The site on this bacterial heme-binding protein mixes exposed leucine and phenylalanine side chains with charged residues and open loop backbone. A binder has to cover the greasy surface while giving the polar groups partners in place of water. Here the binder is a nanobody, numbered sequentially along its chain rather than by an antibody convention. Every structure and every effect on binding comes from computational prediction, with nothing measured.

Target sequence: MLTNVEAKNAMKAAIDEATKNNWKVVIAITDDAGRLVLLERMDGVQAGSINIAQGKARTSALFNRNSALFEEALKTRPALVTLGENMLQGGVPIFANGQIIGAIGVSGVTSAQDEQIAKAGVAAIKGADAPK

Starting nanobody: QVQLQESGGGLVQAGGSLRLSCAASGITLRGNVVAWYRQTPGKQRERIAIIYNNNIINYVDSVKGRFTISRDDAKNTMYLQMNSLIPEDTAVYYCNLLRLGEDDVDDFWGRGTQVTVSS

In the starting model, the nanobody's CDR2 loop lies over target Leu62 and Phe63, while CDR3 covers target Leu69 and Phe70 and brings aspartates up to target Arg77. Framework residues meet target Thr82, Leu83 and Glu85.

## Mutant 1

Changing Asp104 to Pro in CDR3 ranks far worse than the starting design. Asp104 only grazes target Leu69, so its contacts do not explain the drop, and the mutant cannot be placed reliably on the target. Proline may restrict the loop's shape.

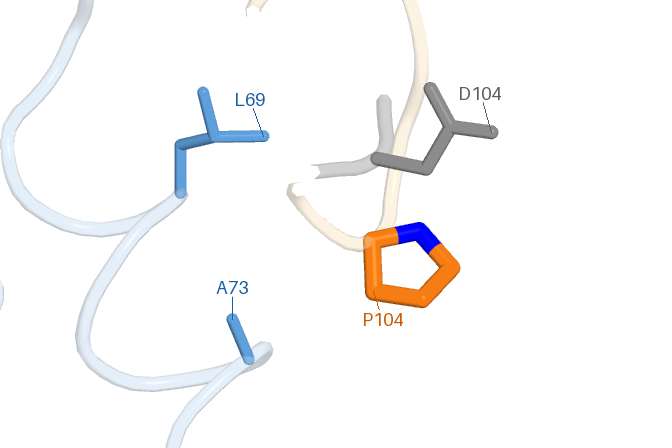
Asp104 to Pro near target Leu69 and Ala73, with the old side chain gray, the new one orange and target residues blue. Here and below, any dashes link polar atoms that lie close in one sampled model; only those that persist from model to model count as bonds in the text.

## Mutant 2

Tyr52 to Leu in CDR2 also ranks far worse than the start. The tyrosine rests against target Leu62, Phe63 and Glu85 and hydrogen bonds to that glutamate. With leucine, no convincing complex forms, which suggests that hydrophobicity alone cannot replace the ring and its hydroxyl.

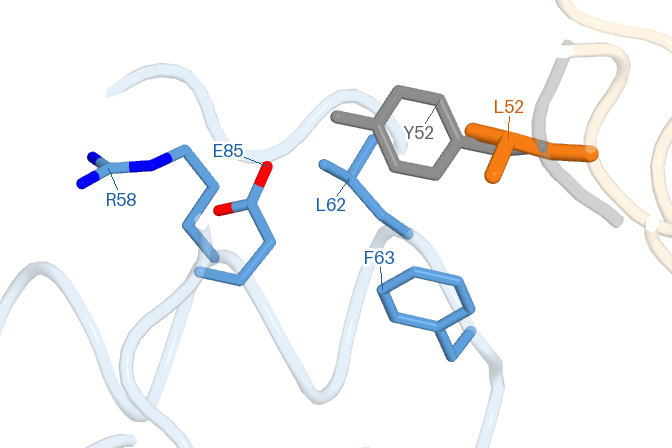
Tyr52 to Leu beside target Leu62, Phe63 and Glu85.

## Mutant 3

With Tyr52 to Ser and, in CDR3, Glu102 to Leu, the design ranks far worse than the start. Its placement is uncertain. Serine has a hydroxyl but is probably too short to reach target Glu85. Glu102 only brushes target Leu69 and Lys132, though its replacement may contribute.

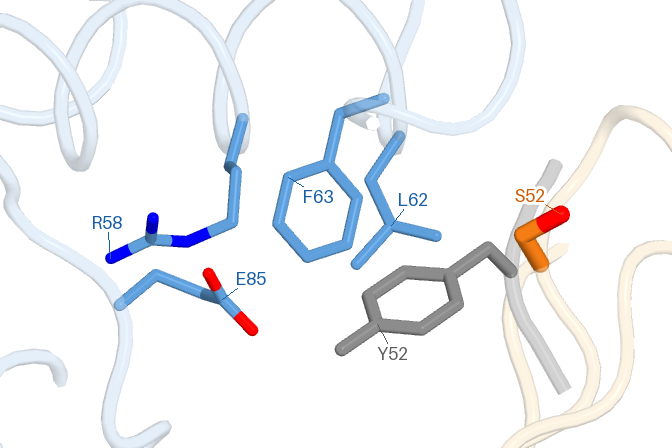
Tyr52 to Ser with target Leu62, Phe63 and Glu85.

## Mutant 4

Ile50 to Asp in CDR2 and Leu98 to Ile in CDR3 together rank far worse, so the start remains the current lead. Ile50 skirts target Phe63 and Leu83, and Leu98 leans on the latter. The mutant has no dependable docking position. A carboxylate beside greasy residues, a differently branched side chain or both could be responsible.

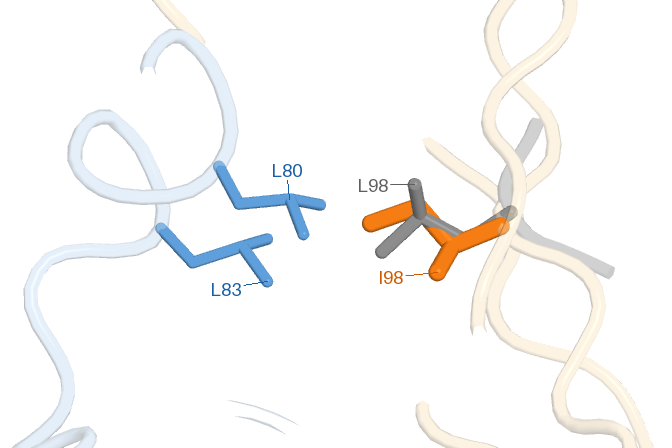
Leu98 to Ile near target Leu80 and Leu83.

## Mutant 5

Asn53 to Leu with Asn58 to Arg, both in CDR2, ranks better than the start. Position 53 trades a hydrogen bond to the backbone of target Phe63 for packing against Phe63 and Asn64. Binder position 58, previously in marginal contact, now hydrogen bonds to the backbone of target Ala33.

These gains appear to outweigh the contacts lost by binder Gln44 with target Thr82 and by binder Asn54 with target Ala61 and Leu62. Neither change can be credited alone here, and both pass into the current lead.

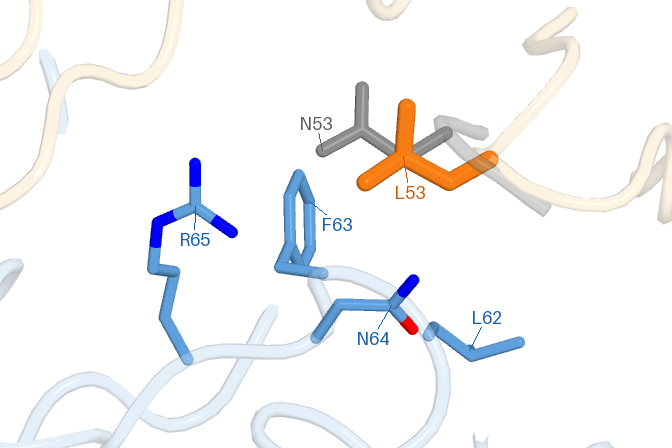
Asn53 to Leu beside target Leu62, Phe63, Asn64 and Arg65.

## Mutant 6

Pairing Tyr52 to Val with Ile56 to Thr in CDR2 ranks far worse than the current lead. Valine keeps target Leu62 but loses Phe63 and Glu85. Ile56 sits against target Ala33 and Leu62, whereas threonine scarcely reaches Ala33. Both smaller residues plausibly leave this patch poorly covered.

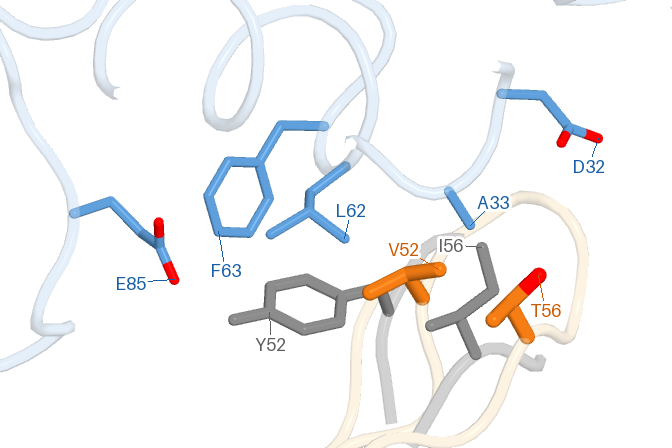
Tyr52 to Val and Ile56 to Thr among target Ala33, Leu62, Phe63 and Glu85.

## Mutant 7

Leu53 to Val plus Ile56 to Met ranks worse. Both positions keep their packing partners, but binder Arg58 loses its hydrogen bond to target Ala33 and sits close to the target's own Arg58. The cost may therefore be indirect, through repulsion between like charges.

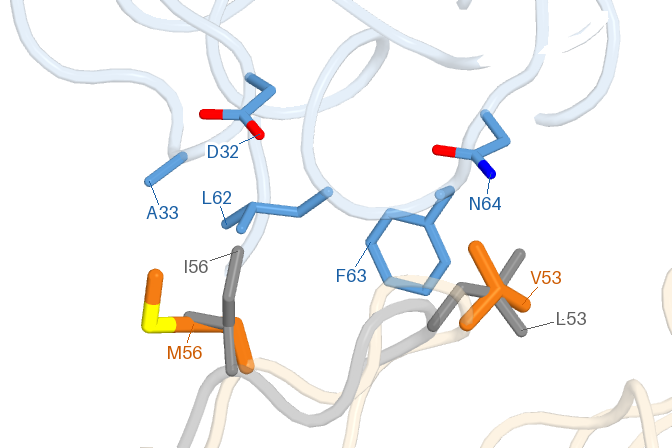
Leu53 to Val and Ile56 to Met with target Ala33, Leu62, Phe63 and Asn64.

## Mutant 8

Carrying Tyr52 to Pro and Asp104 to Asn, this mutant ranks far worse. Of the tyrosine's partners, proline retains only target Leu62, and binder Ile56 comes off that leucine. Position 104 grazes target Leu69 as before, so the visible damage lies in CDR2, though the changes are not separated.

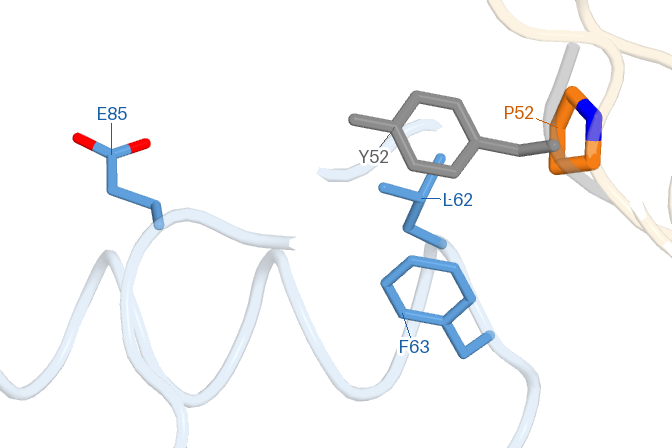
Tyr52 to Pro near target Leu62, Phe63 and Glu85.

## Mutant 9

Tyr52 to Asn, combined with Asp107 to Tyr in CDR3, ranks worse. Asparagine touches target Leu62 and hydrogen bonds to its backbone but gives up Phe63 and Glu85. Position 107 exchanges a salt bridge to target Arg77 for packing across Arg77, Ala79 and Leu80. Elsewhere, new hydrogen bonds from binder Tyr37 and Asn54 may partly offset packing lost by Leu53, Ile56 and Leu98.

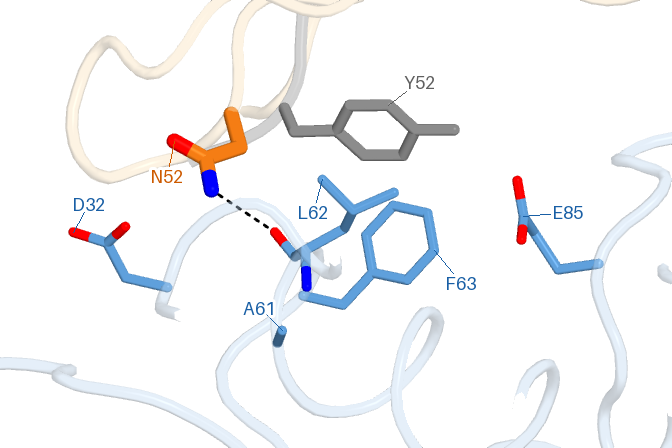
Tyr52 to Asn beside target Leu62, Phe63 and Glu85.

## Mutant 10

After Tyr52 to Gln and the CDR3 change Asp103 to Asn, the design ranks far worse. Glutamine still covers target Leu62 and Phe63 but misses Glu85, and binder Arg58 loses its bond to target Ala33. Position 103 stays peripheral, making the missing polar contacts the likelier cause.

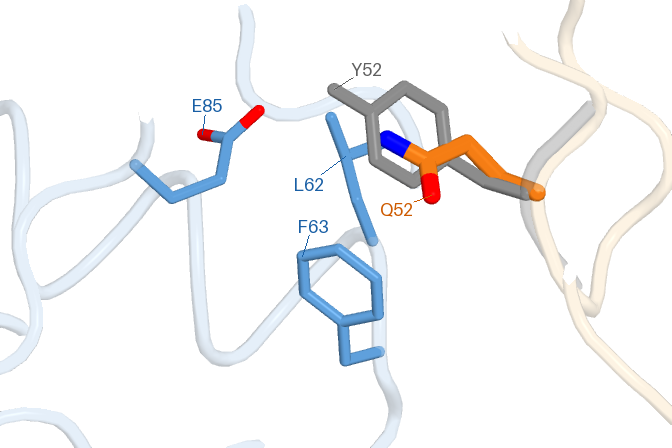
Tyr52 to Gln with target Leu62, Phe63 and Glu85.

## Mutant 11

Leu53 to Ile with Ile56 to Val ranks about level with the current lead, which stays. Ile53 still meets target Phe63 and Asn64, and Val56 still meets target Ala33 and Leu62. These similar branched hydrocarbons seem to do the same job.

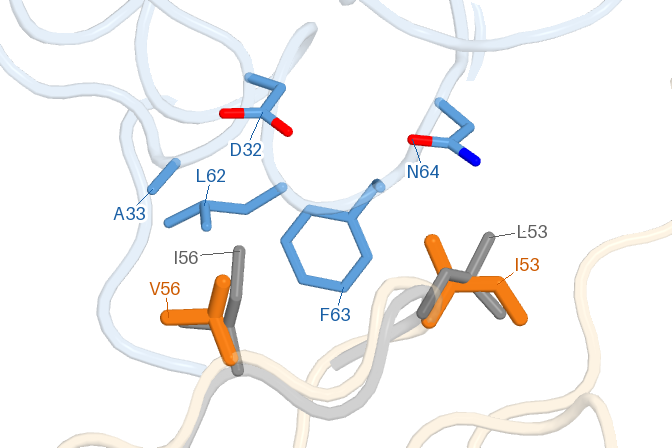
Leu53 to Ile and Ile56 to Val beside target Ala33, Leu62, Phe63 and Asn64.

## Mutant 12

Tyr52 to Leu alongside Ile56 to Val ranks far worse. Val56 keeps its partners, while Leu52 holds target Leu62 and Phe63 but not Glu85. Among other losses, binder Arg47 no longer forms its salt bridge to that glutamate. Since valine is tolerated in mutant 11 and leucine alone is costly in mutant 2, removing the tyrosine is the probable cause.

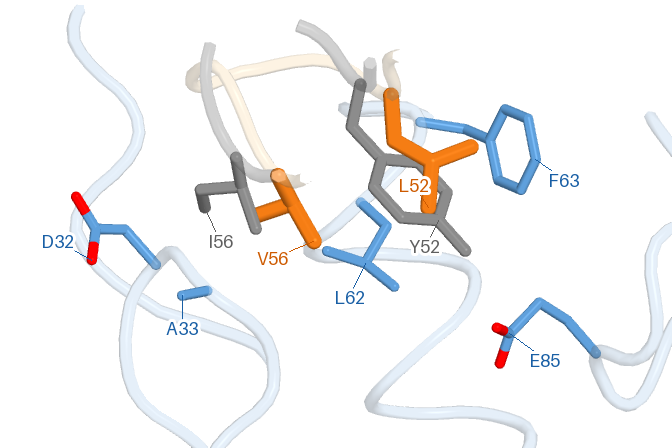
Tyr52 to Leu and Ile56 to Val near target Ala33, Leu62, Phe63 and Glu85.

## Mutant 13

The combination of Ile50 to Leu and Leu98 to Phe ranks worse. Position 50 makes little contact either way. In the current lead Leu98 spans target Phe63 and Leu83, whereas phenylalanine lies against Leu80 and Leu83. The larger ring may shift the interface, since binder Arg47 loses its salt bridge and binder Arg58 its hydrogen bond.

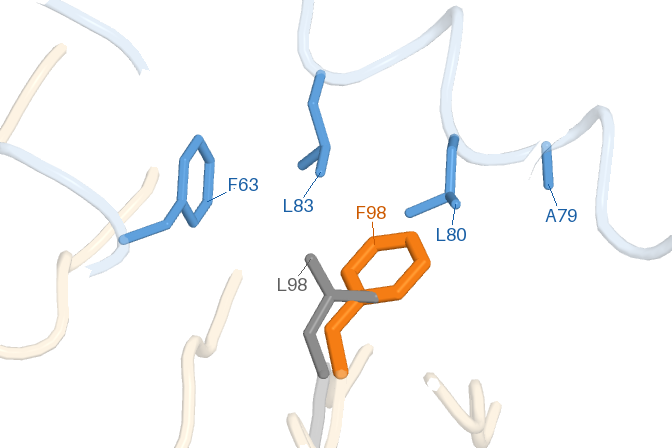
Leu98 to Phe among target Phe63, Ala79, Leu80 and Leu83.

## Mutant 14

With Arg30 to Ser in CDR1 and Asn54 to Arg in CDR2, the design ranks better and becomes the current lead. Position 30 has no lasting target contact before or after. Where Asn54 only brushes target Ile100, arginine lies against it and hydrogen bonds to target Asn64 and the backbones of Asp32 and Ala61. Its reach and multiple donors seem suited to these carbonyl groups, although Ser30 may also contribute.

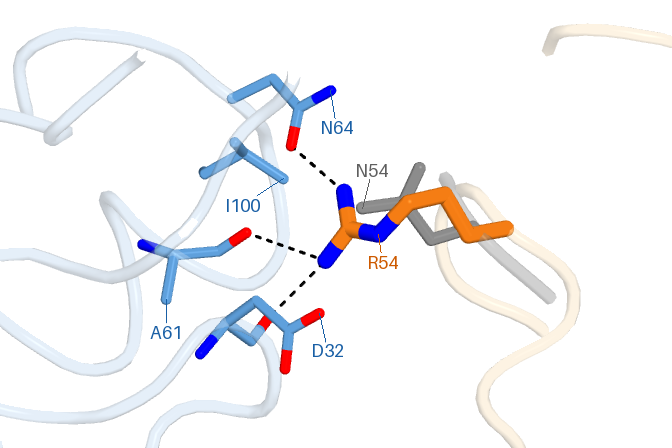
Asn54 to Arg with target Asp32, Ala61, Asn64 and Ile100.

## Mutant 15

On its own, Leu53 to Val ranks about the same and is not kept. Valine contacts target Phe63 and Asn64 as leucine does. This points toward Met56 as the liability in mutant 7, though the lead has since changed.

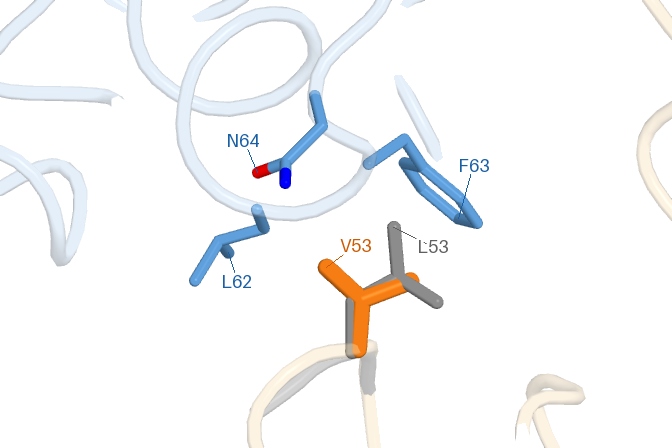
Leu53 to Val near target Leu62, Phe63 and Asn64.

## Mutant 16

Changing Arg54 to Ile ranks worse. The isoleucine side chain cannot hydrogen bond, so the links to target Asp32, Ala61 and Asn64 disappear, leaving faint contact with Asp32 and Ile100. This supports a role for arginine's polar tip in the gain of mutant 14.

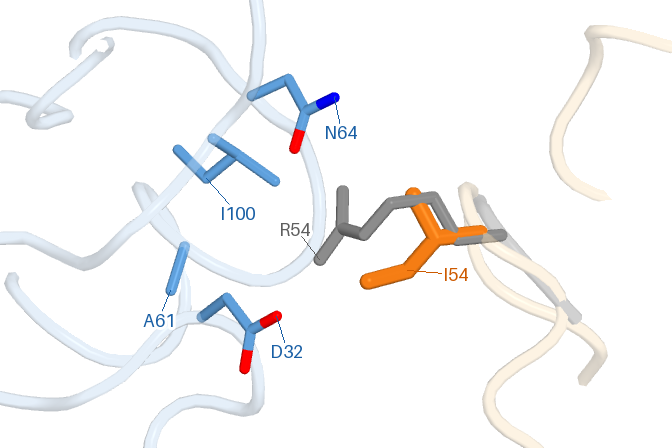
Arg54 to Ile beside target Asp32, Ala61, Asn64 and Ile100.

## Mutant 17

Asp107 to Ala ranks better and joins the current lead. Alanine gives up the salt bridge to target Arg77 and hardly touches Leu80 or Leu83. However, binder Asp104 now pairs with Arg77, while framework Trp109 settles against target Leu83 and Tyr37 hydrogen bonds to that leucine's backbone. The smaller residue may let its neighbours seat more favorably, even though binder Leu100 and Val105 shed some contacts.

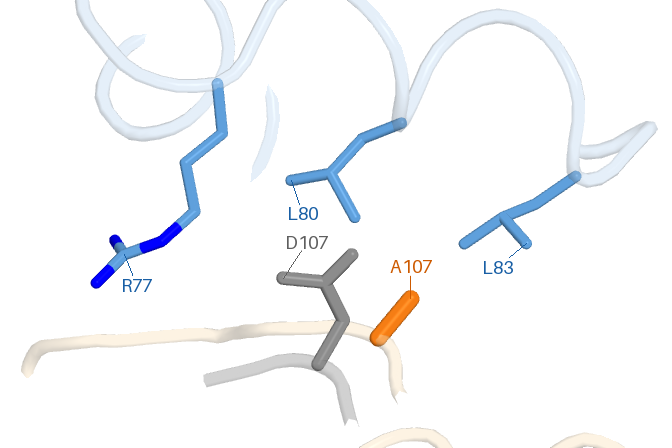
Asp107 to Ala with target Arg77, Leu80 and Leu83.

## Mutant 18

Leu53 to Asn, a return to the starting residue, ranks worse. Packing against target Phe63 and Asn64 fades to a light touch, and the original backbone hydrogen bond does not return. This single change suggests that a nonpolar side chain helps here, and leucine stays.

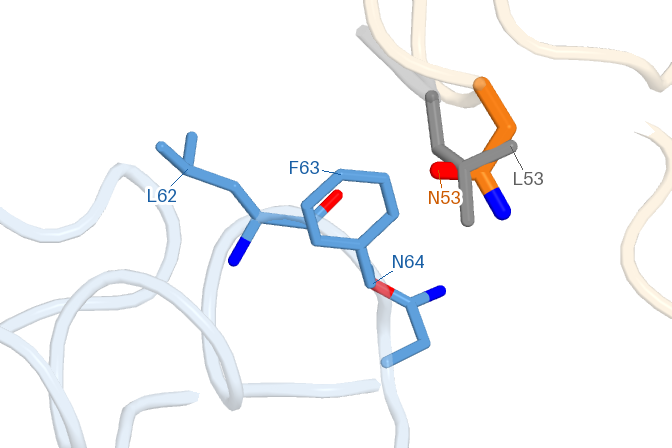
Leu53 to Asn near target Leu62, Phe63 and Asn64.

## What the target favors

The best design overall is mutant 17, which ranks far better than the start and has a confidently predicted interface. It carries Arg30 to Ser, Asn53 to Leu, Asn54 to Arg, Asn58 to Arg and Asp107 to Ala.

Final nanobody: QVQLQESGGGLVQAGGSLRLSCAASGITLSGNVVAWYRQTPGKQRERIAIIYLRNIIRYVDSVKGRFTISRDDAKNTMYLQMNSLIPEDTAVYYCNLLRLGEDDVDAFWGRGTQVTVSS

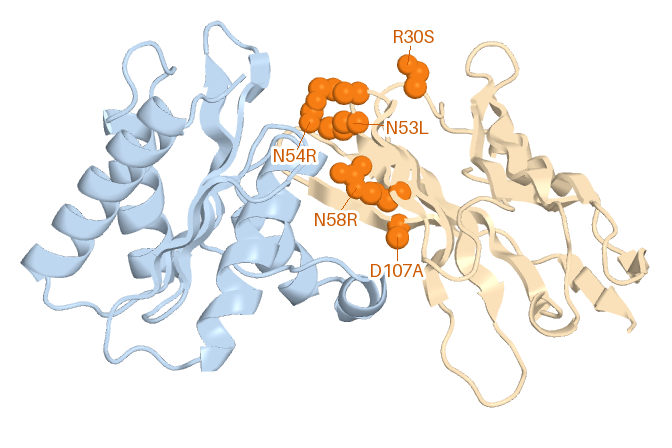
The final complex, with the target pale blue, the binder pale orange and side chains that differ from the start as orange spheres.

The predictions favor a binder that covers target Leu62 and Phe63 while hydrogen bonding around them. Binder Tyr52 does both, sharing target Glu85 with framework Arg47. Beside it, branched nonpolar residues fit: Leu, Ile or Val at binder position 53, and Ile or Val at 56. Arginines at binder positions 54 and 58 reach the target backbone, with firmer evidence for 54. In CDR3, Leu98, Leu100 and Val105 cover hydrophobic surface, Asp104 and Asp106 pair with target Arg77, and alanine is preferred to aspartate at 107.

The predictions argue against replacing binder Tyr52, since every mutant lacking it ranks worse or far worse. They also disfavor Asn53, Ile54 and Pro104 in the binder. Asp or Leu at 50, Thr or Met at 56, and Ile or Phe at 98 deserve caution, although each appears only alongside another change.